# Reading a minibinder's interface with an SCP2 domain

The binder covers a largely helical surface of an SCP2 domain-containing protein from Actinomycetes, where aromatic and aliphatic side chains lie among charged ones. The binder is a 92-residue miniprotein that docks mainly through its first and fourth helices. Every complex here is a computed model, and every outcome a prediction rather than a measurement.

Target sequence: MTSPIFFSPSWAEAVGKALEAGPDEATLAGKLPEYWDFCNLIRYTYRSSWALGVRDLPAELGGGERYLVVAWGDGHVTDCRIVDGSETADATYVLAADFRDWKALHEGYDALRTVMYRKLLLERGDLLEFFKAIYFFVESLALIAKVPTSFPANAEALAPT

Starting binder: SVEQLDQLLEKAADILIEAIQGGQNAKKAIEEFLKVVEEMVEEADEEEKEAIEEIKRELKEIIEEGKKKGMPELEILALMQGVVVEPLDENQ

Predicted structure:
Amino acid sequence: MTSPIFFSPSWAEAVGKALEAGPDEATLAGKLPEYWDFCNLIRYTYRSSWALGVRDLPAELGGGERYLVVAWGDGHVTDCRIVDGSETADATYVLAADFRDWKALHEGYDALRTVMYRKLLLERGDLLEFFKAIYFFVESLALIAKVPTSFPANAEALAPT
Amino acid sequence: SVEQLDQLLEKAADILIEAIQGGQNAKKAIEEFLKVVEEMVEEADEEEKEAIEEIKRELKEIIEEGKKKGMPELEILALMQGVVVEPLDENQ
């Protein structure tokens, strides 16, 4: 069994399952209970949605940019799918990062630093309102980063051979 | 200069990140962050000082309004992180 290809529909399905499951015990042990209580308060009251974009996709992945839409309802993931930029109009917040920054996330780069250093940049939405939920967002981004993911090695590996 | 302001703001962001990841409670993190920004004002040159003073003013407003509204301290801290990022996004 191989990991889903980065930003493919099957990758979005795996992402949705990881987000629904939430942090594992090791992750929960790493911060104060009040931090997780706050994240859970946000999770179960959150009504906003995200469109998380990747820029500069390698040609092997179709090039250009693509978006992962994530929506929440009553603490559950109600939408988690790959769309192009024309389908992001209803997302509350649109953020995007270069392919290299997404790859760094999957290699262990810190999720909060990714946002604070503008690697993942808010392109649409009220910045301060977005930040009210930043810890819930960052823990979600960390879960996405842990999804086993296949990155193309070369164009021939992706082409029908 | 713009490069110096970015370096100061990244230092401030590092302190917030380290407080959260190190398990500091939110109240202490808020206090330490504001203290760092006050120190940055004192160390800034003329060009940077006005921008950092404006950030300090916004942080104090967020803390004051958040406490007045009974906002959770973690939410206040989260908004302070947004205030730090906002000038970096507008750095054009």

Each mutant is built on the running best, initially the starting binder. Mutated positions always belong to the binder, and the residues they touch to the target.

## Mutant 1

Could you check whether p.Ile17Phe, p.Glu75Lys, p.Leu77Ile and p.Leu88Tyr give the target a stronger partner? Ile17 lies against Leu112, Arg113 and Met116, Glu75 meets Phe38, Leu77 grazes Tyr135, and Leu88 touches Arg118 and hydrogen-bonds to it through the backbone.

No, a weaker one is predicted. Phe17 keeps only Leu112, and Tyr88 loses the hydrogen bond. This thinner interface may explain the decline.

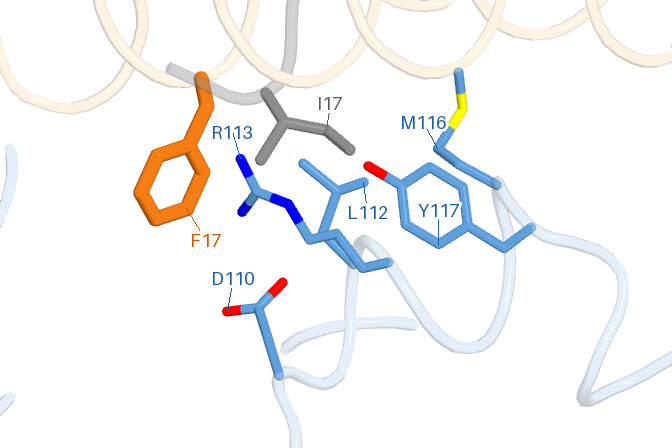
p.Ile17Phe near target Leu112, Arg113 and Met116, with the old side chain gray, the new one orange and target residues blue. The close-ups each come from a single predicted structure, whose polar contacts are dashed; the description keeps to bonds found in a majority of the models.

## Mutant 2

If we introduce p.Ala13Val, p.Ile17Leu, p.Gly23Leu and p.Leu77Arg, should the binder improve? Ala13 and Ile17 share Met116, while Gly23 and Leu77 only brush Leu32 and Tyr135, respectively.

No, expect a steep decline. The model cannot place this mutant reliably, so no contacts are available to explain it.

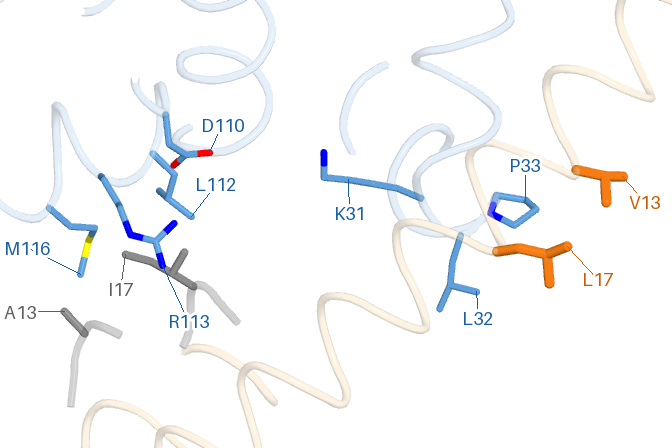
p.Ile17Leu and p.Ala13Val, laid onto the earlier pose near target Leu112, Arg113 and Met116.

## Mutant 3

Would dropping p.Glu10Phe, p.Gly82Trp and p.Val83Tyr from the panel mean missing a better binder? Glu10 rests on Tyr117, Gly82 skims Leu127, Leu128 and Phe131, and Val83 just reaches Leu128.

No, predicted binding falls sharply, and no trustworthy docking emerges. Tryptophan may be too bulky for the space glycine leaves.

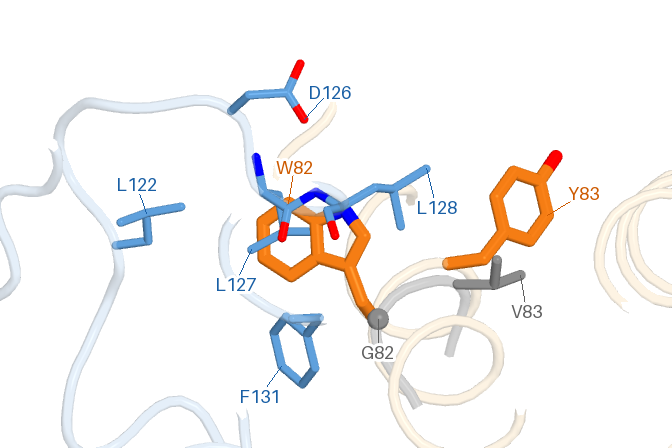
p.Gly82Trp and p.Val83Tyr, overlaid on the earlier pose beside target Leu127, Leu128 and Phe131.

## Mutant 4

Are p.Leu9Ala, p.Gln81Glu and p.Glu86Lys expected to enhance or reduce affinity? Leu9 has no steady contact, Gln81 touches Met116 and Phe131 and hydrogen-bonds to Tyr135, and Glu86 leans on Leu127.

They are expected to enhance it, and this becomes the running best. Ala9 grazes Met116 and Tyr117, Glu81 keeps Met116 and Phe131 but not Tyr135 in this model, and Lys86 eases off Leu127. The contacts do not explain the gain.

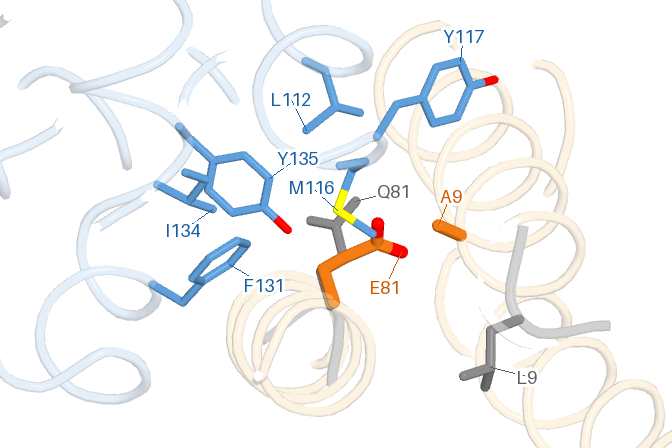
p.Gln81Glu and p.Leu9Ala with target Met116, Tyr117, Phe131 and Tyr135.

## Mutant 5

Do p.Glu10Met, p.Ile20Met, p.Leu79Trp and p.Gly82Phe make a stronger partner? Glu10 touches Tyr117 and Leu79 touches Lys132, while Gly82 skims the Leu127 patch. Ile20 meets Lys31 and Tyr35 and forms a backbone hydrogen bond with Leu32.

No, the prediction is a weaker one. Met20 loses the backbone bond, Trp79 trades Lys132 for Leu128, and Phe82 presses on Leu127, Leu128 and Phe131. The added hydrophobic contact apparently fails to repay the losses.

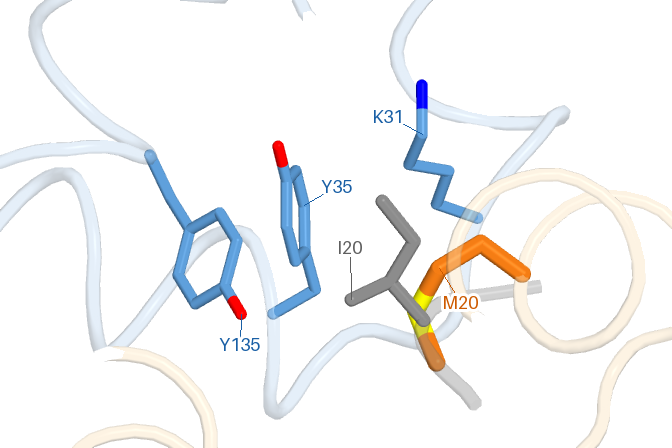
p.Ile20Met beside target Lys31, Tyr35 and Tyr135.

## Mutant 6

Should we expect improvement from p.Ala12Val, p.Leu77Phe, p.Ala78Pro and p.Gly82Asp? Ala78 sits against Tyr135, while Ala12, Leu77 and Gly82 lightly touch Met116, Tyr135 and the Leu127 patch, respectively.

No, expect a large decline, with no dependable model of the complex. Proline could disrupt helix 4, and aspartate would bring charge to a hydrophobic patch.

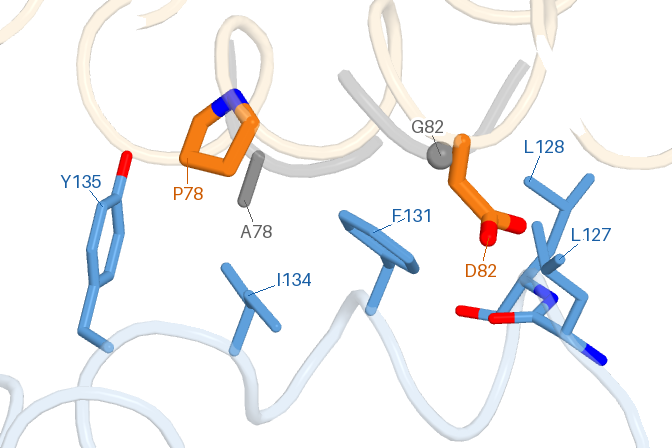
p.Ala78Pro and p.Gly82Asp, placed on the earlier pose near target Leu127, Phe131 and Tyr135.

## Mutant 7

Would skipping p.Glu10Thr, p.Glu75Trp and p.Glu81Ile cost us a better binder? Glu10 touches Tyr117, Glu75 touches Phe38, and Glu81 lies against Met116 and Phe131.

No, modelled binding is far weaker. Every replacement keeps the same neighbors, so contacts offer no explanation. Losing these negative charges near a surface bearing arginines and lysines may matter.

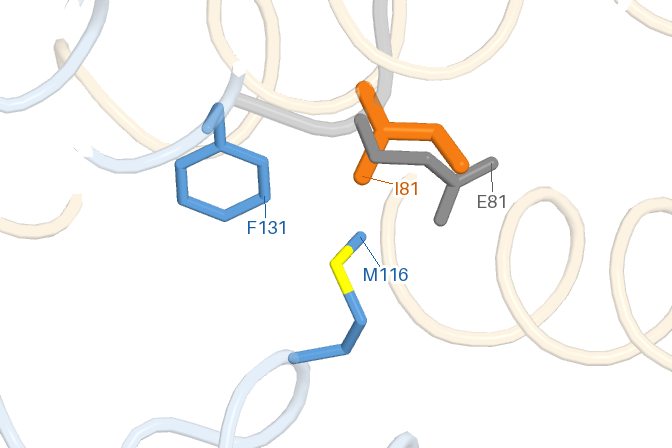
p.Glu81Ile against target Met116 and Phe131.

## Mutant 8

Are p.Leu16Met, p.Ala78Phe, p.Leu79Ile and p.Lys86Asp likely to raise or lower affinity? Leu16 contacts Leu112 and Tyr135, Ala78 shares Tyr135, Leu79 meets Lys132, and Lys86 grazes Leu127.

They are expected to lower it greatly, and the binder's placement becomes uncertain. Crowding by Phe78 is one plausible cause.

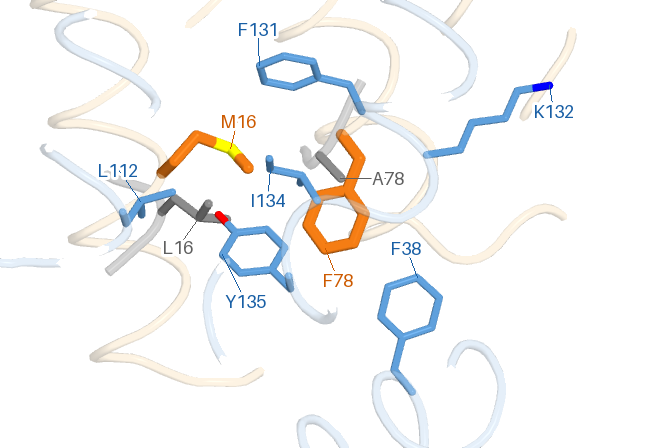
p.Ala78Phe and p.Leu16Met with target Phe38, Leu112, Phe131 and Tyr135.

## Mutant 9

Could you check whether p.Leu16Val, p.Ala26Leu and p.Lys68Glu give a stronger partner? Leu16 touches Leu112 and Tyr135, while Ala26 in helix 2 and Lys68 in helix 3 make no lasting contact.

Yes, a stronger one is predicted, and it becomes the running best. Val16 keeps both neighbors, Leu26 reaches Glu34, and Glu68 stays clear. Binder Pro72 also settles on Phe38. The broader footprint may help, even though binder Glu73 now approaches the like-charged Glu34.

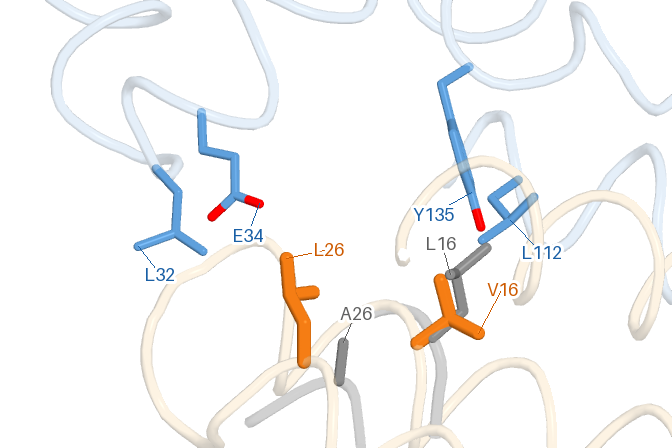
p.Leu16Val and p.Ala26Leu with target Leu32, Glu34, Leu112 and Tyr135.

## Mutant 10

If we add p.Ala13Tyr, p.Met40Ala, p.Glu75Leu and p.Pro87Ala, should binding improve? Ala13 touches Met116 and Glu75 touches Phe38, while Met40 and Pro87 have no steady target contact.

Yes, improvement is expected, and this is the new running best. Tyr13 hydrogen-bonds to Asp110 and lies against Leu112 and Arg113, while Leu75 spans Phe38 and Lys132. Binder Asp89 gains a salt bridge to Arg118, although Asp14 loses one to Arg113. Tyrosine suits this mixed polar and hydrophobic site, and removing proline may steady helix 4, but neither effect is isolated.

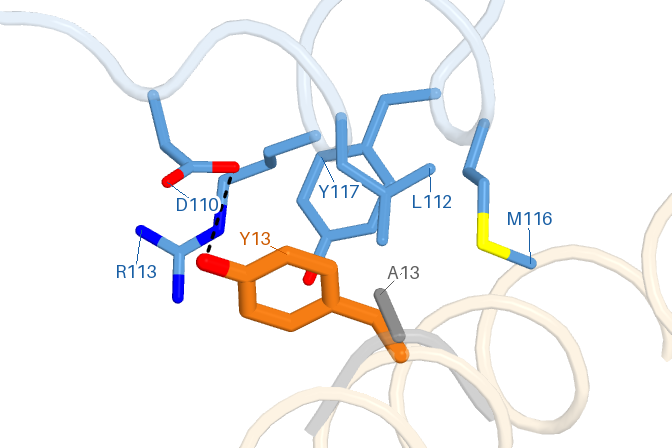
p.Ala13Tyr beside target Asp110, Leu112, Arg113 and Met116.

## Mutant 11

Would leaving out p.Leu74Pro, p.Val85Ile and p.Leu88Tyr mean missing a better binder? Leu74 contacts Glu34, Tyr35, Phe38 and Tyr135, Val85 covers Met116, Leu127 and Phe131, and Leu88 touches Arg118.

No, predicted binding is about the same, so the running best stays. Pro74 gives up Tyr35, Ile85 adds Arg118, and Tyr88 retains Arg118. Gains and losses may cancel.

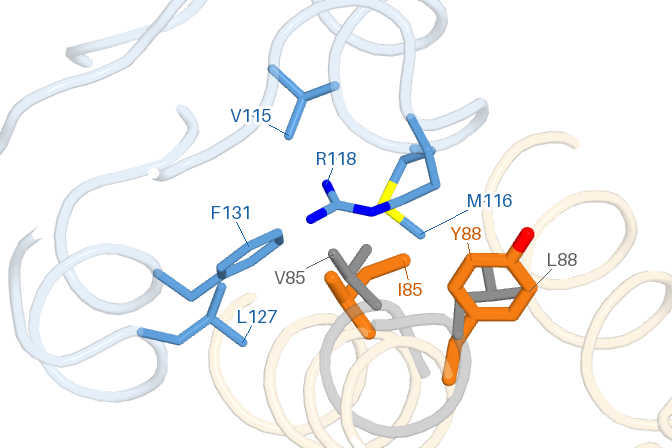
p.Val85Ile and p.Leu88Tyr near target Met116, Arg118, Leu127 and Phe131.

## Mutant 12

Should p.Ala78His, p.Leu79Val and p.Lys86Ile enhance or reduce affinity? The original residues touch Tyr135, Lys132 and Leu127, respectively.

A large reduction is expected. His78 adds Phe38 and Phe131, hydrogen-bonding to the latter's backbone, and Ile86 adds Leu128. However, Val79 loses contact, and binder Val16 and Pro72 leave Tyr135 and Phe38. Histidine may wedge the surfaces apart.

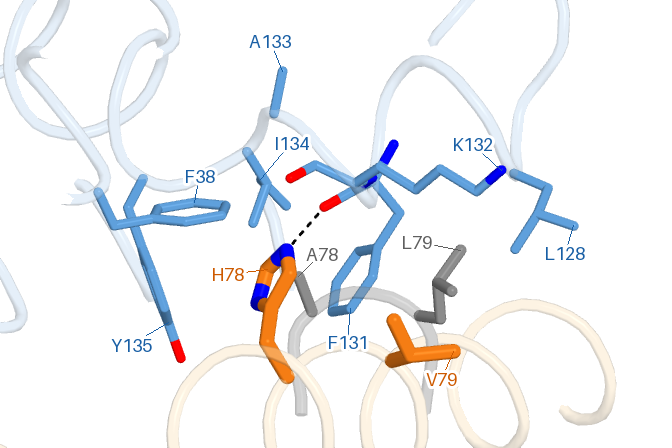
p.Ala78His and p.Leu79Val with target Phe38, Phe131, Lys132 and Tyr135.

## Mutant 13

Do p.Tyr13Asp, p.Val16Ile, p.Ala19Ile and p.Gly82Asn give the target a stronger partner? Tyr13 engages Asp110, Leu112 and Arg113, Val16 touches Tyr135, Ala19 grazes Leu32, and Gly82 skims the Leu127 patch.

No, a much weaker one is predicted. Asp13 touches only Met116, the isoleucines keep the same neighbors, and Asn82 meets Leu128 and Phe131. Losing tyrosine's ring and hydrogen bond probably hurts, as may placing a polar amide against hydrophobic residues.

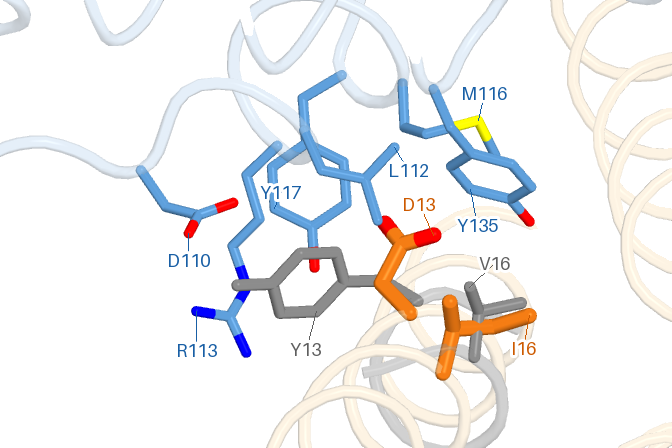
p.Tyr13Asp and p.Val16Ile near target Asp110, Arg113, Met116 and Tyr135.

## Mutant 14

Would p.Val16Met, p.Ile20Glu and p.Leu77Trp improve the binder? Val16 touches Tyr135 and Leu77 grazes it, while Ile20 meets Lys31 and Tyr35 and bonds to the Leu32 backbone.

No, expect no meaningful change, so none is carried forward. Met16 adds Tyr35 and Leu112, Glu20 keeps the old contacts and forms a salt bridge with Lys31, and Trp77 stays peripheral. An exposed salt bridge may gain little because water competes for both charges.

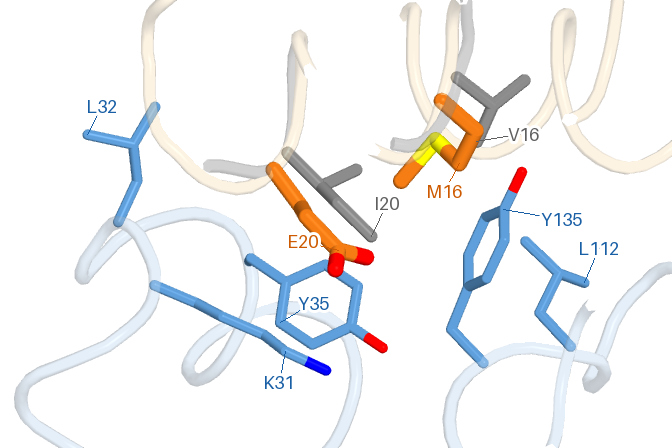
p.Ile20Glu and p.Val16Met with target Lys31, Tyr35, Leu112 and Tyr135.

## Mutant 15

Would dropping p.Glu10Asn, p.Tyr13Pro, p.Ala78Val and p.Gly82Ala lose a better binder? Glu10 rests on Tyr117, Tyr13 bonds to Asp110, Ala78 touches Tyr135, and Gly82 skims the Leu127 patch.

No, predicted binding declines. Asn10 hydrogen-bonds to Tyr117, but Pro13 loses Asp110 and may strain helix 1. Val78 gains neighbors and Ala82 meets Phe131, while binder Leu75 and Leu79 leave Lys132. Even modest bulk may displace helix 4.

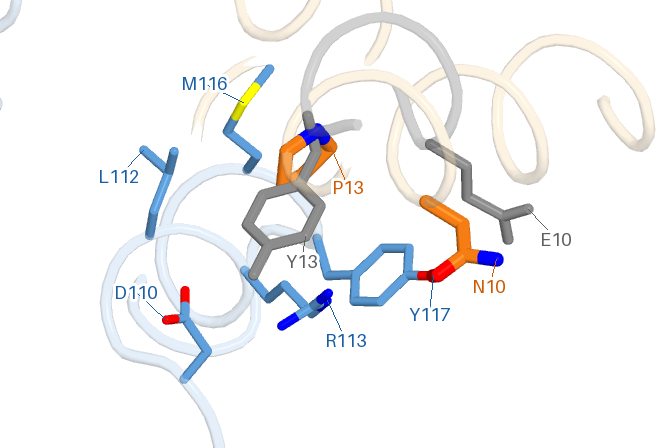
p.Tyr13Pro and p.Glu10Asn beside target Asp110, Arg113 and Tyr117.

## Mutant 16

Are p.Leu26Lys, p.Lys86Gln and p.Gln92Ser expected to enhance or reduce affinity? Leu26 now only grazes Glu34, Lys86 touches Leu127, and the terminal Gln92 touches Arg118.

They are expected to do neither, leaving the running best unchanged. Lys26 forms a salt bridge with Glu34, Gln86 adds Leu128, and Ser92 hydrogen-bonds to Arg118. These contacts may be too exposed to add much.

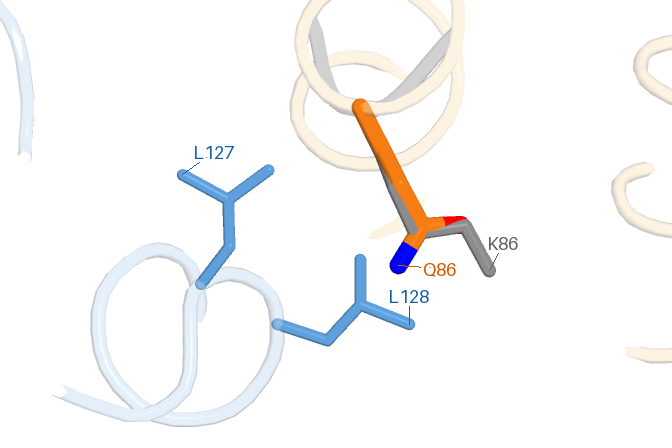
p.Lys86Gln against target Leu127 and Leu128.

## Mutant 17

Could you check whether p.Ile20Met, p.Gln21Phe, p.Ala78Pro and p.Leu88Phe make a stronger partner? Ile20 engages Lys31, Leu32 and Tyr35, Gln21 brushes Gly30 through Leu32, Ala78 touches Tyr135, and Leu88 touches Arg118.

No, the prediction is a far weaker one. Phe21 settles on Gly30 and Lys31, Pro78 adds Ile134, and Phe88 keeps Arg118. Met20 loses Lys31 and, again, the backbone bond to Leu32. That loss and a proline within helix 4 are plausible causes.

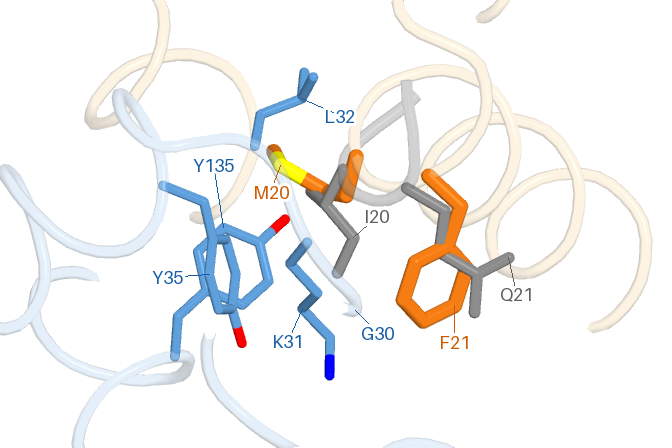
p.Ile20Met and p.Gln21Phe near target Gly30, Lys31, Leu32 and Tyr35.

## Mutant 18

If we introduce p.Val16Asn, p.Leu74Thr and p.Ala78His, should the binder improve? The original residues all touch Tyr135, and Leu74 also reaches Glu34, Tyr35 and Phe38.

No, expect a decline. Asn16 only grazes Tyr135, Thr74 keeps just Phe38, and binder Ile20 loses its backbone bond. His78 gains neighbors and hydrogen-bonds to the Lys132 backbone, but this seemingly cannot replace the lost hydrophobic packing.

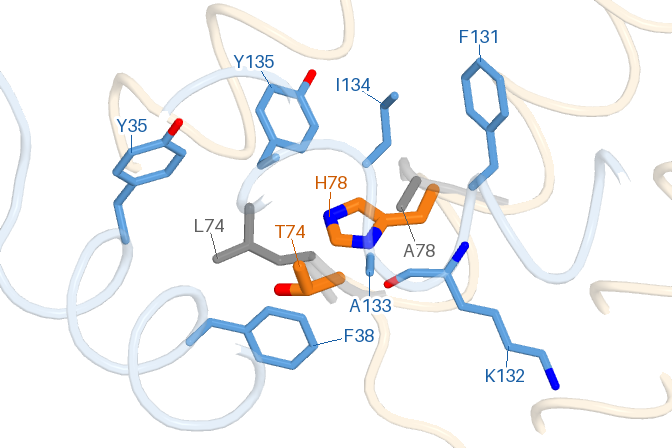
p.Ala78His and p.Leu74Thr with target Tyr35, Phe38, Lys132 and Tyr135.

## What this target wants

The overall best is mutant 10, which also carries the mutations of mutants 4 and 9. Its modelled interface is confident, and it is predicted to bind far better than the starting design.

Final binder: SVEQLDQLAEKAYDIVIEAIQGGQNLKKAIEEFLKVVEEAVEEADEEEKEAIEEIKRELKEIIEEGKEKGMPELLILALMEGVVVKALDENQ

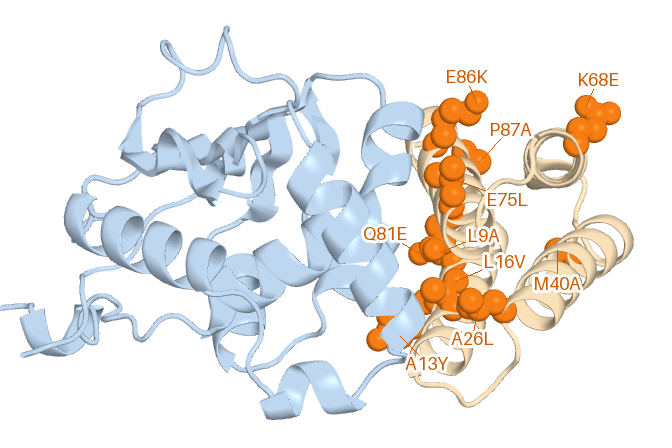
The final complex, with the target pale blue, the binder pale orange and side chains that differ from the start as orange spheres.

Because mutations come in groups, preferences at single positions are inferences. On binder helix 1, the predictions favor tyrosine at 13 for target Asp110, Leu112 and Arg113, and a hydrophobic residue at 16 for Tyr135. Position 20 accepts isoleucine or glutamate, both of which preserve the backbone bond to Leu32.

On helix 4, they favor leucines at 74, 75 and 79 against target Tyr35, Phe38 and Lys132, and valine or isoleucine at 85 against Met116, Leu127 and Phe131. Binder Glu81 hydrogen-bonds to Tyr135 in the final model, and Asp89 pairs with Arg118.

The predictions most consistently favor keeping binder Ala78 and Gly82 small, since every mutant that enlarges either fares worse, often despite new contacts. Mutants that replace Glu10 or Leu79 also decline. They argue against proline at 13 or 78 and methionine at 20, and show little reward for extra polar contacts at the rim.